# Nanobody variants against ribosomal protein uL22

The surface covered by this nanobody is a helical face of bacterial uL22, a protein of the large ribosomal subunit. Nonpolar side chains lie there alongside acidic and basic ones, and several alanines leave room for a partner to approach the helix backbone.

Target sequence: MQMQARYIPSEYRALYRYARISPRKARLVVDVVRNKQVDEALAILSTMPHRAARMVEKVIASALANAIDQQEPDPKKLHVVKIWVDEGPRLKRLRPISRGMATIIQRRMCHIGVHLGYPERG

Starting nanobody sequence: EVQLVESGGGLVQPGGSLTLSCAASGSVSALYYMAWYRQAPGKKRELVAGIDIFGSTDYADSVKGRFTISRDNAKNSVYLQMNSLRAEDTAVYYCAVSEYYKPIPEHWGQGTLVTVSS

Computed backbone of the complex, before any changes:
Amino acid sequence: MQMQARYIPSEYRALYRYARISPRKARLVVDVVRNKQVDEALAILSTMPHRAARMVEKVIASALANAIDQQEPDPKKLHVVKIWVDEGPRLKRLRPISRGMATIIQRRMCHIGVHLGYPERG
Amino acid sequence: EVQLVESGGGLVQPGGSLTLSCAASGSVSALYYMAWYRQAPGKKRELVAGIDIFGSTDYADSVKGRFTISRDNAKNSVYLQMNSLRAEDTAVYYCAVSEYYKPIPEHWGQGTLVTVSS
């Protein structure tokens, strides 16, 4: 039996790749919840009408699911200890303009990452 | 689009047990709220058991101690273990979920029939 890499059960991670939202809109939302306790973060997100808030809720949900699967004793007290937005690729779309003509527009995407854990470990 | 597929319903004798399963598929990776509802003929649909993403559970008084809700996040599935079944438990059981942090389900399954009869 091989020794496994060190396990850190009180930090849980998730990544939402290729989110169909601009990085700028996503950053507005992630900045609101950075460093919040997860139950407070979810309460704040639930009141926000933005599509980006729904995406941030989903990435937090994935990290919480990992925490629960790894037997986290008190998931509500985890904090959003790291959350970030990376620029993703741009999608090229044809947009009709007139008389059978179209233009190419670019739709932005991003990647949203989160770590849940406890503040101040040492 | 979230799609819900229930299974595990059927005919069982009083005092028997059944396990209902519901798998969510589509665009979700995890769900904040998952629940089982039931509807007997001529009655309103009622909450049987709910479980949130934190593992907090809620049960109807009529099923406490007999039914257990659980979830498997890796499979996006919710389960209802029904023990000590009674004739009054006969109903169509519906899986229900919410993708958002609220206790109001937004997606419903088609239902699975549970009949408790001698």
């Amino acid at each position: 039996m091989q020794m496994q890499a060190r396990y850190i059960p009180s930090e849980y991670r998730a990544l939402y790749r290729y989110a169909r939202i601009s990085p700028r809109k996503a950053r507005l939302v992630v900045d609101v919840v950075r460093n919040k306790q997860v139950d407070e973060a979810l309460a704040i997100l639930s009141t926000m009408p933005h599509r980006a808030a729904r995406m941030v809720e989903k990435v937090i949900a994935s990290a919480l699911a990992n925490a629960i699967d790894q037997q986290e004793p008190d998931p509500k007290k985890l904090h959003v200890v790291k959350i970030w937005v990376d620029e993703g690729p741009r999608l090229k779309r044809l947009r009709p303009i007139s008389r059978g003509m179209a233009t190419i527009i670019q739709r932005r995407m991003c990647h949203i990452g989160v770590h849940l854990g406890y503040p101040e470990r040492g | 689009e979230v799609q819900l597929v229930e299974s595990g319903g059927g005919l069982v004798q009083p005092g028997g047990s059944l396990t209902l399963s519901c798998a969510a598929s589509g665009s979700v990776s995890a769900l904040y709220y998952m629940a089982w509802y039931r509807q007997a003929p001529g009655k309103k649909r009622e909450l049987v058991a709910g479980i949130d993403i934190f593992g907090s559970t809620d049960y109807a008084d009529s099923v406490k101690g007999r039914f257990t809700i659980s979830r498997d996040n890796a499979k996006n599935s919710v389960y209802l273990q029904m023990n000590s079944l009674r004739a009054e438990d006969t109903a169509v059981y519906y899986c229900a979920v919410s993708e958002y942090y609220k206790p109001i389900p937004e997606h419903w399954g088609q239902g699975t029939l549970v009949t408790v009869s001698s």

Residues are numbered sequentially along each chain, without an antibody numbering scheme. On the target, the nonpolar part of the site comprised V38, L42, A43, A61, L64, A65, I68 and P75. Charge came from D39, R54, E57, K58 and K76, and hydroxyl groups from S46 and S62.

All structures and binding effects described here were computed, and only experiments could confirm them. Each variant was built on the current lead and compared with it. The first lead was the starting nanobody, which could not be placed reliably on the target.

## F54V

Changing F54 to valine in the binder's CDR2 was predicted to weaken binding. A small branched side chain replaced the aromatic ring, reducing the nonpolar surface available. Neither design had a dependable pose, so the loss could not be tied to a contact.

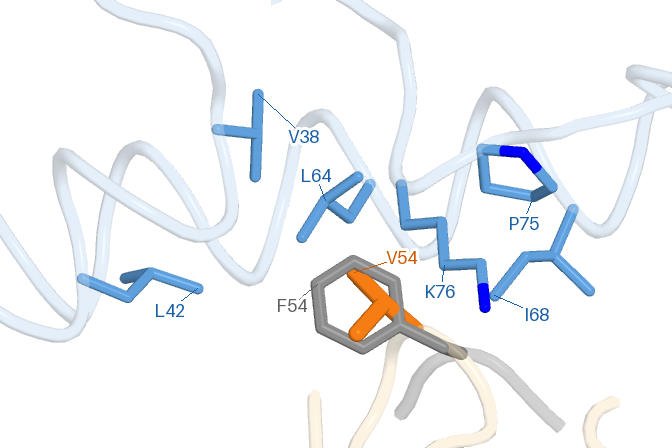
F54V near target V38, L42, L64 and P75, with the old side chain in gray, the new one in orange and target residues in blue. In every panel, a dashed line is a polar contact in that particular model; the text follows the consensus of the predictions, so the two can differ.

## F54L

F54L was also computed to be unfavorable. Leucine retains more of phenylalanine's bulk than valine does, though it lacks the flat face. The binding mode remained uncertain, leaving open whether that shape mattered.

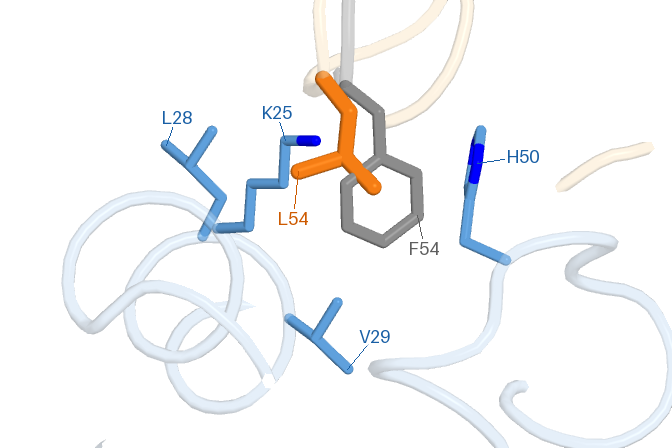
F54L with target K25, L28, V29 and H50, the old binder superimposed on the new pose.

## I53Y

At the neighboring CDR2 position, I53Y gave a predicted loss. It exchanged a compact hydrocarbon for a longer ring with a polar tip, but neither residue could be assigned a partner on the target.

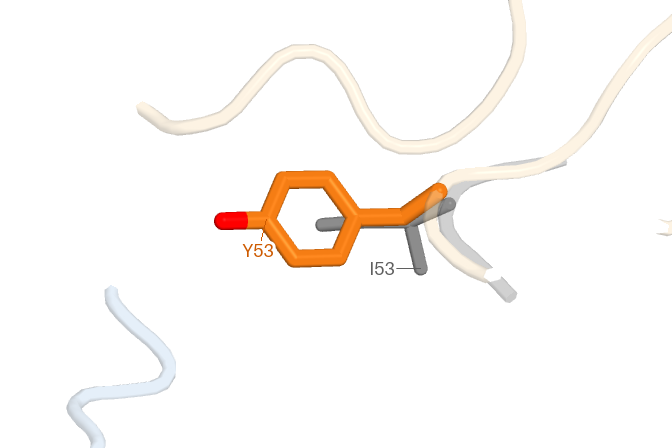
I53Y with the old binder superimposed on the new pose and no target residue near enough to draw.

## F54R/Y100S

The F54R/Y100S variant was a poorer predicted binder. It removed aromatic rings from CDR2 and CDR3, substituting a positive charge and a small hydroxyl side chain. With both changes made together and no trustworthy complex, their effects could not be separated.

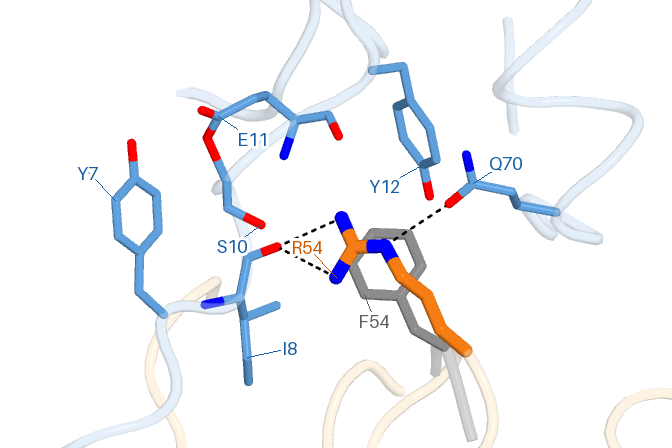
F54R with target Y7, I8, E11 and Y12, the old binder superimposed on the new pose.

## F54W in the starting nanobody

With F54W, predicted affinity decreased. Tryptophan kept the position aromatic while enlarging it, but the nanobody still had no well-defined placement, and no contacts explained the result.

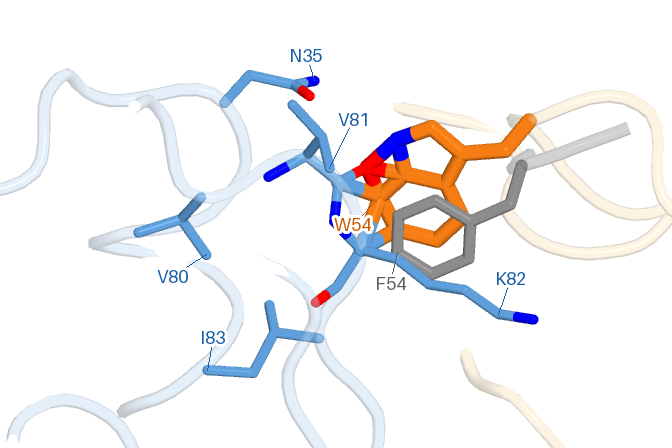
F54W with target N35, V80, V81, K82 and I83, the old binder superimposed on the new pose.

## Y32H/I53M

Together, Y32H in CDR1 and I53M in CDR2 were computed to be unfavorable. The first introduced a smaller, more polar ring and the second a more flexible nonpolar chain. The pose stayed unresolved, and neither change could be blamed individually.

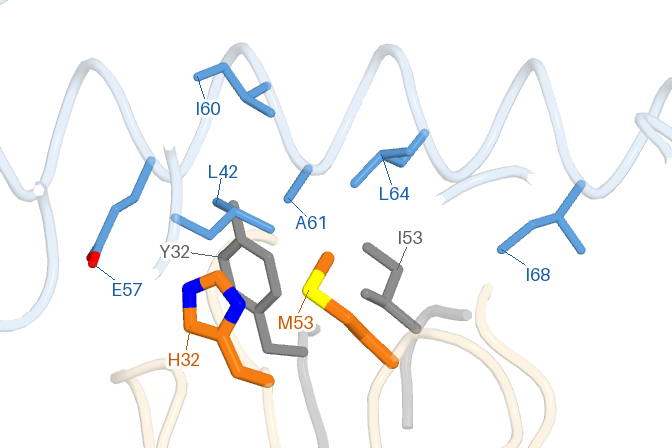
Y32H/I53M with target L42, E57, A61, L64 and I68.

## Y101T

Y101T, in CDR3, was predicted to weaken binding. Threonine preserved a hydroxyl but gave up tyrosine's ring and reach. The modelled complex was too uncertain to show what was lost, and the starting nanobody remained the current lead.

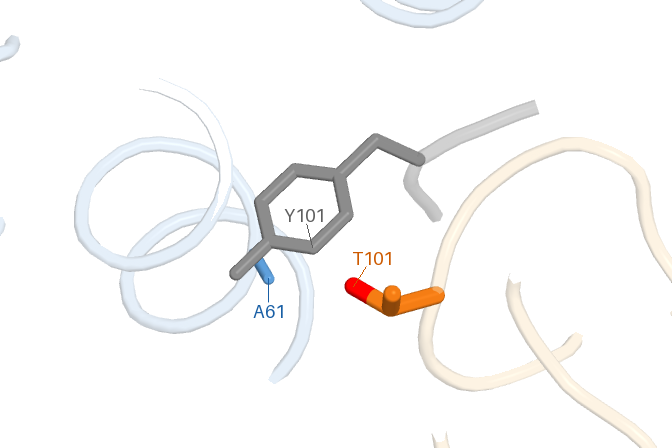
Y101T with target A61, the old binder superimposed on the new pose.

## A30V

A30V, in CDR1, produced a large predicted gain. The nanobody now adopted a well-defined pose, with V30 resting against target E57, K58 and A61. Valine's additional methyl groups plausibly filled the space above the small A61 side chain and met the hydrocarbon stems of its charged neighbors, although alanine had no reliable pose for comparison.

Elsewhere, binder F54 occupied a largely nonpolar patch, while Y32 and Y101 both touched target L42. This variant became the current lead.

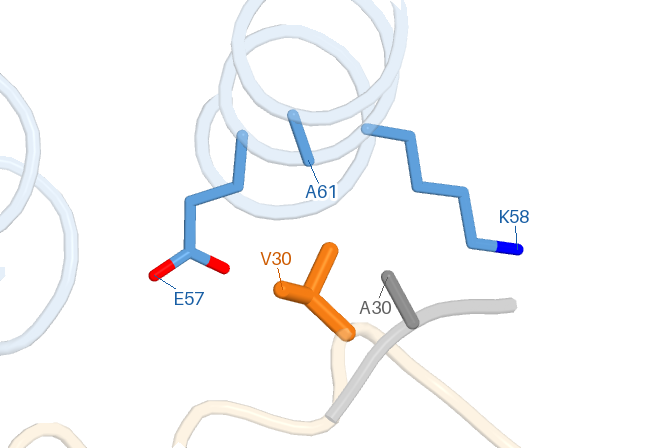
A30V with target E57, K58 and A61, the old binder superimposed on the new pose.

## F54D

F54D was computed to be strongly unfavorable. In the current lead, the phenylalanine ring lay against target D39, L42, L64, P75 and K76; with aspartate, the complex was no longer well defined. A short carboxylate is costly to bury among leucines and proline, and repulsion from D39 may have added to the penalty. Any attraction to K76 was apparently insufficient.

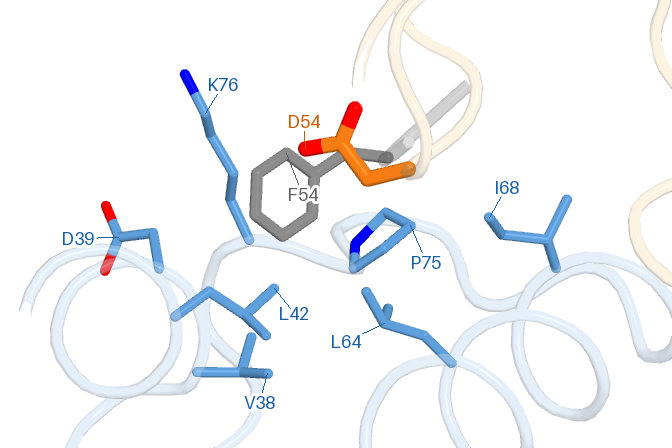
F54D superimposed on the earlier pose, with target D39, L42, L64, P75 and K76.

## Y101R

Predicted affinity decreased with Y101R. Tyrosine had made a hydrogen bond to the backbone of target D39 and packed against L42 and A43. Arginine formed a salt bridge with D39 and kept the A43 contact, but lost the backbone hydrogen bond and the packing on L42. Binder Y32 also ceased to pack against target E57.

A surface salt bridge competes with water, and this one probably could not repay the loss of the ring's interactions. Y101 was retained.

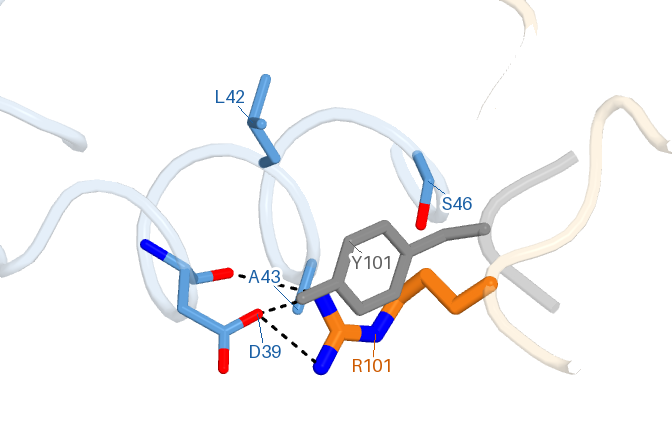
Y101R with target D39, L42, A43 and S46.

## S29G/Y32L

The CDR1 pair S29G/Y32L was predicted to strengthen binding. S29 had only grazed target K58, and G29 made no persistent contact. Y32 had packed against target L42 and E57 and hydrogen-bonded to E57, whereas L32 lay against E57 and A61.

The pose also shifted. Binder V30 left target E57 and K58 and reached A65, which framework residue N73 no longer touched. Binder I53 gained contact with target I68, and binder Y100 with target R54. A smaller side chain at 32 and a more flexible backbone at 29 may have let the loops settle more favorably, though neither change was tested alone. Both were carried forward with A30V.

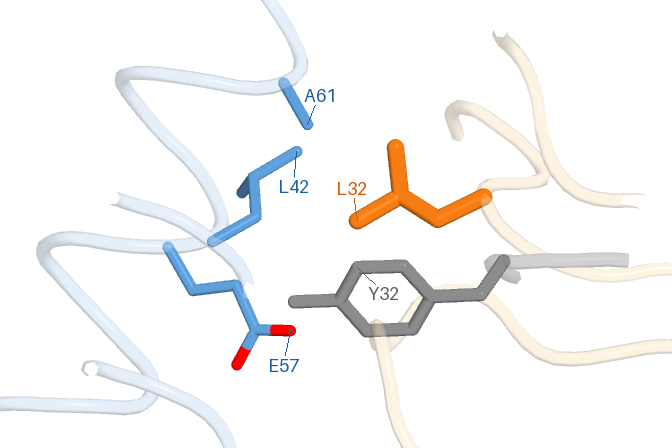
Y32L with target L42, E57 and A61.

## F54W in the S29G/A30V/Y32L background

Made in the current lead, F54W was computed to be favorable. Tryptophan touched the same target residues as phenylalanine: V38, D39, L42, L64, P75 and K76. Around it, binder V30 gained a backbone-to-backbone hydrogen bond with target A61 and packing against I68. Binder L32 traded target E57 for L42, while binder I53 lost its contacts with L64 and I68.

The broader indole may have covered the patch more fully or helped seat CDR1. Since the same change had been a predicted loss in the starting nanobody, its benefit probably depended on a pose established by the CDR1 changes. W54 joined the current lead.

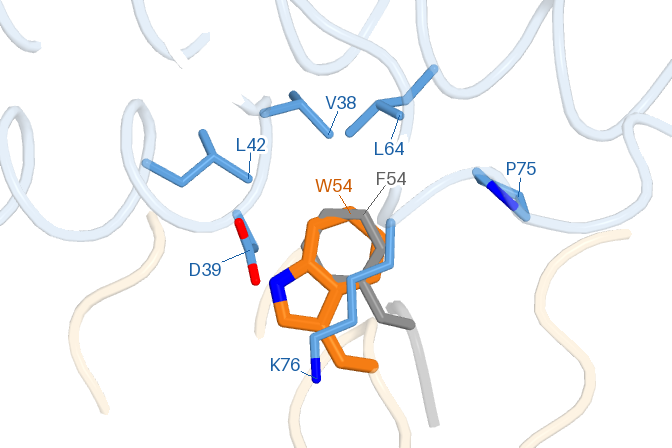
F54W with target V38, D39, L42, L64, P75 and K76.

## G29F/E99Q

G29F/E99Q gave a large predicted loss. Binder G29 had been in marginal contact with target A61, S62 and A65, and CDR3 residue E99 had just brushed K58. The variant could not be placed with confidence. Phenylalanine may have crowded the helix or restricted the loop, and glutamine may have removed a weak attraction to K58; either or both could have contributed.

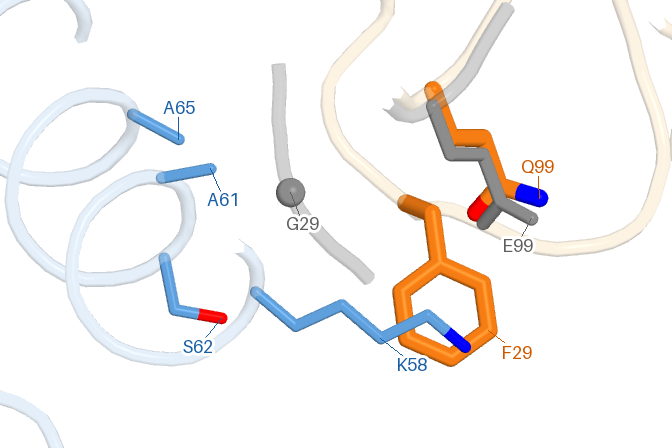
G29F/E99Q with target K58, A61, S62 and A65.

## Y100R

Y100R left predicted affinity essentially unchanged. Tyrosine had lain against target R54, E57 and K58. Arginine still packed against R54, formed a salt bridge with E57 and hydrogen-bonded to the backbone of S46, but it also brought its positive charge close to that of R54.

Binder I53 regained target L64 and I68, and binder K102 hydrogen-bonded to the S46 backbone. Meanwhile, binder V30 lost its hydrogen bond with A61 and its I68 contact, and L32 lost target L42. These gains and costs appeared to cancel, and the current lead kept Y100.

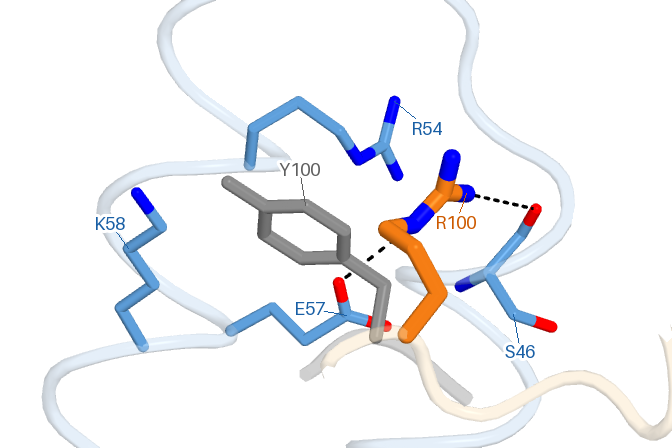
Y100R with target S46, R54, E57 and K58.

## Y100T

With Y100T, predicted affinity decreased sharply. The ring that had covered target R54, E57 and K58 was gone, and no reliable pose remained. Threonine was probably too short to reach along these long side chains, as tyrosine and arginine could.

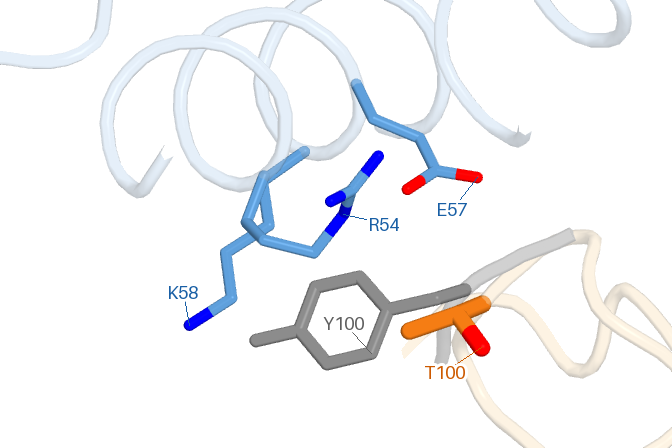
Y100T with target R54, E57 and K58.

## Y100W

The Y100W variant was likewise a much poorer predicted binder. Tyrosine's packing against target R54, E57 and K58 gave way to an uncertain binding mode. Aromatic character alone was therefore insufficient. The wide, rigid indole may have fitted poorly in a space that accepted a narrower ring or a flexible arginine.

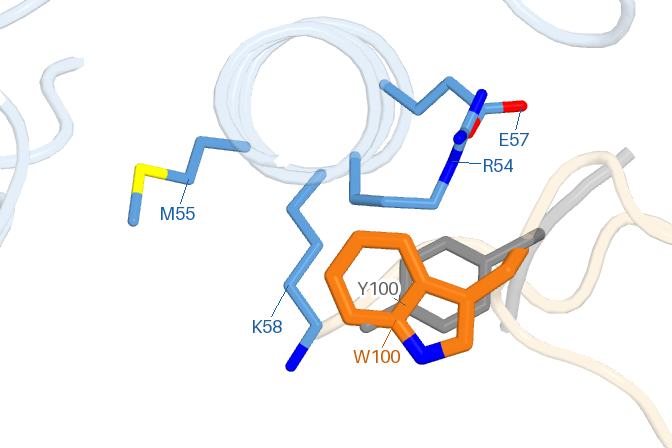
Y100W superimposed on the earlier pose, with target R54, M55, E57 and K58.

## Y101N

Y101N was predicted to weaken binding greatly. In the current lead, Y101 rested on target L42, A43 and S46, and its backbone hydrogen-bonded to E57. Asparagine could in principle keep a backbone interaction, yet the variant had no settled pose. As with arginine here, loss of the ring's packing was a likely cause, which would also fit the earlier threonine result.

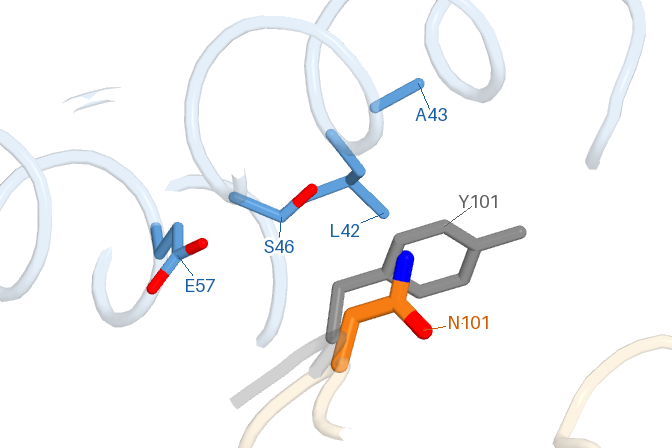
Y101N with target L42, A43, S46 and E57.

## V30P

V30P was computed to be highly unfavorable. Valine had packed against target A61, A65 and I68 and shared a backbone hydrogen bond with A61; the proline variant lacked a dependable placement. Proline has no amide hydrogen and constrains the backbone, so it may have disrupted that bond or the loop shape supporting it.

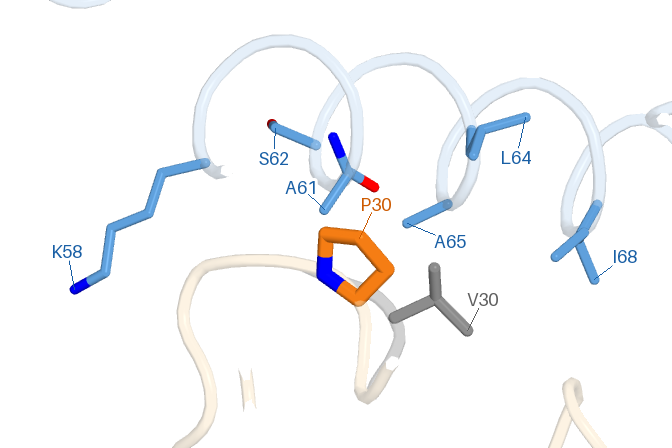
V30P superimposed on the earlier pose, with target A61, L64, A65 and I68.

## G29E/V30W

Combining G29E with V30W brought a large predicted loss. Binder G29 had skimmed target A61, S62 and A65, while V30 sat directly against the same helix. With both enlarged, the pose became uncertain. This close approach may have left too little room for a charged glutamate, a bulky tryptophan or both, and the current lead was kept.

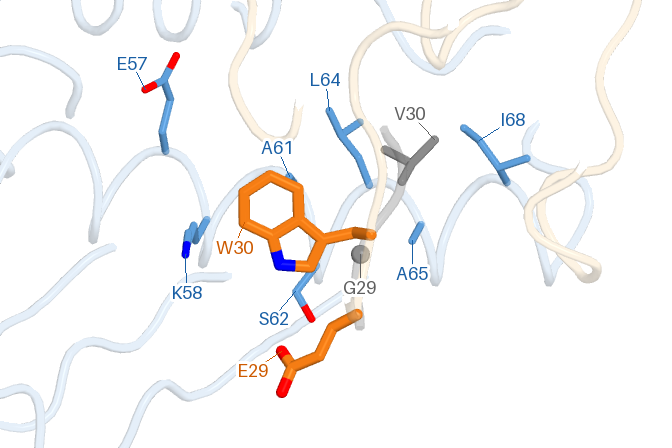
G29E/V30W with target K58, A61, S62, A65 and I68.

## The resulting design

The best design overall carried S29G/A30V/Y32L/F54W. It was a far better predicted binder than the starting nanobody, and its interface was modelled with confidence.

Final nanobody sequence: EVQLVESGGGLVQPGGSLTLSCAASGSVGVLLYMAWYRQAPGKKRELVAGIDIWGSTDYADSVKGRFTISRDNAKNSVYLQMNSLRAEDTAVYYCAVSEYYKPIPEHWGQGTLVTVSS

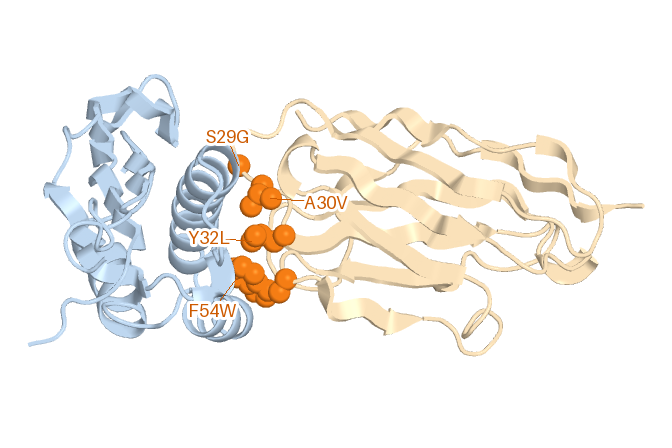
The whole final complex, with the target in pale blue, the binder in pale orange and the side chains changed by S29G/A30V/Y32L/F54W as orange spheres.

## What this surface favors in a binder

The predictions favored an interface carried mainly by packing at binder positions 30, 32, 54, 100 and 101. Framework N73 added contact with target I68, and binder K102 touched S46 despite lying near the like charge of R54.

In CDR1, they favored a compact nonpolar residue at 30, with valine set against target A61, A65 and I68 and its backbone able to hydrogen-bond to the helix. Glycine at 29 and leucine at 32 were favored as a pair. Position 54 was best served by an aromatic ring over the patch around target L42, L64 and P75, with tryptophan preferred to phenylalanine only once the CDR1 changes were present. In CDR3, position 100 suited tyrosine or arginine, both able to reach target R54 and E57, while 101 favored tyrosine over L42 and A43.

The predictions argued against smaller aliphatic or acidic residues at 54, proline at 30, threonine or tryptophan at 100, and trading the ring at 101 for a polar or charged group, even one that formed a salt bridge. Both paired changes that enlarged position 29 were also strongly disfavored, suggesting that CDR1 is best kept compact where it meets the helix.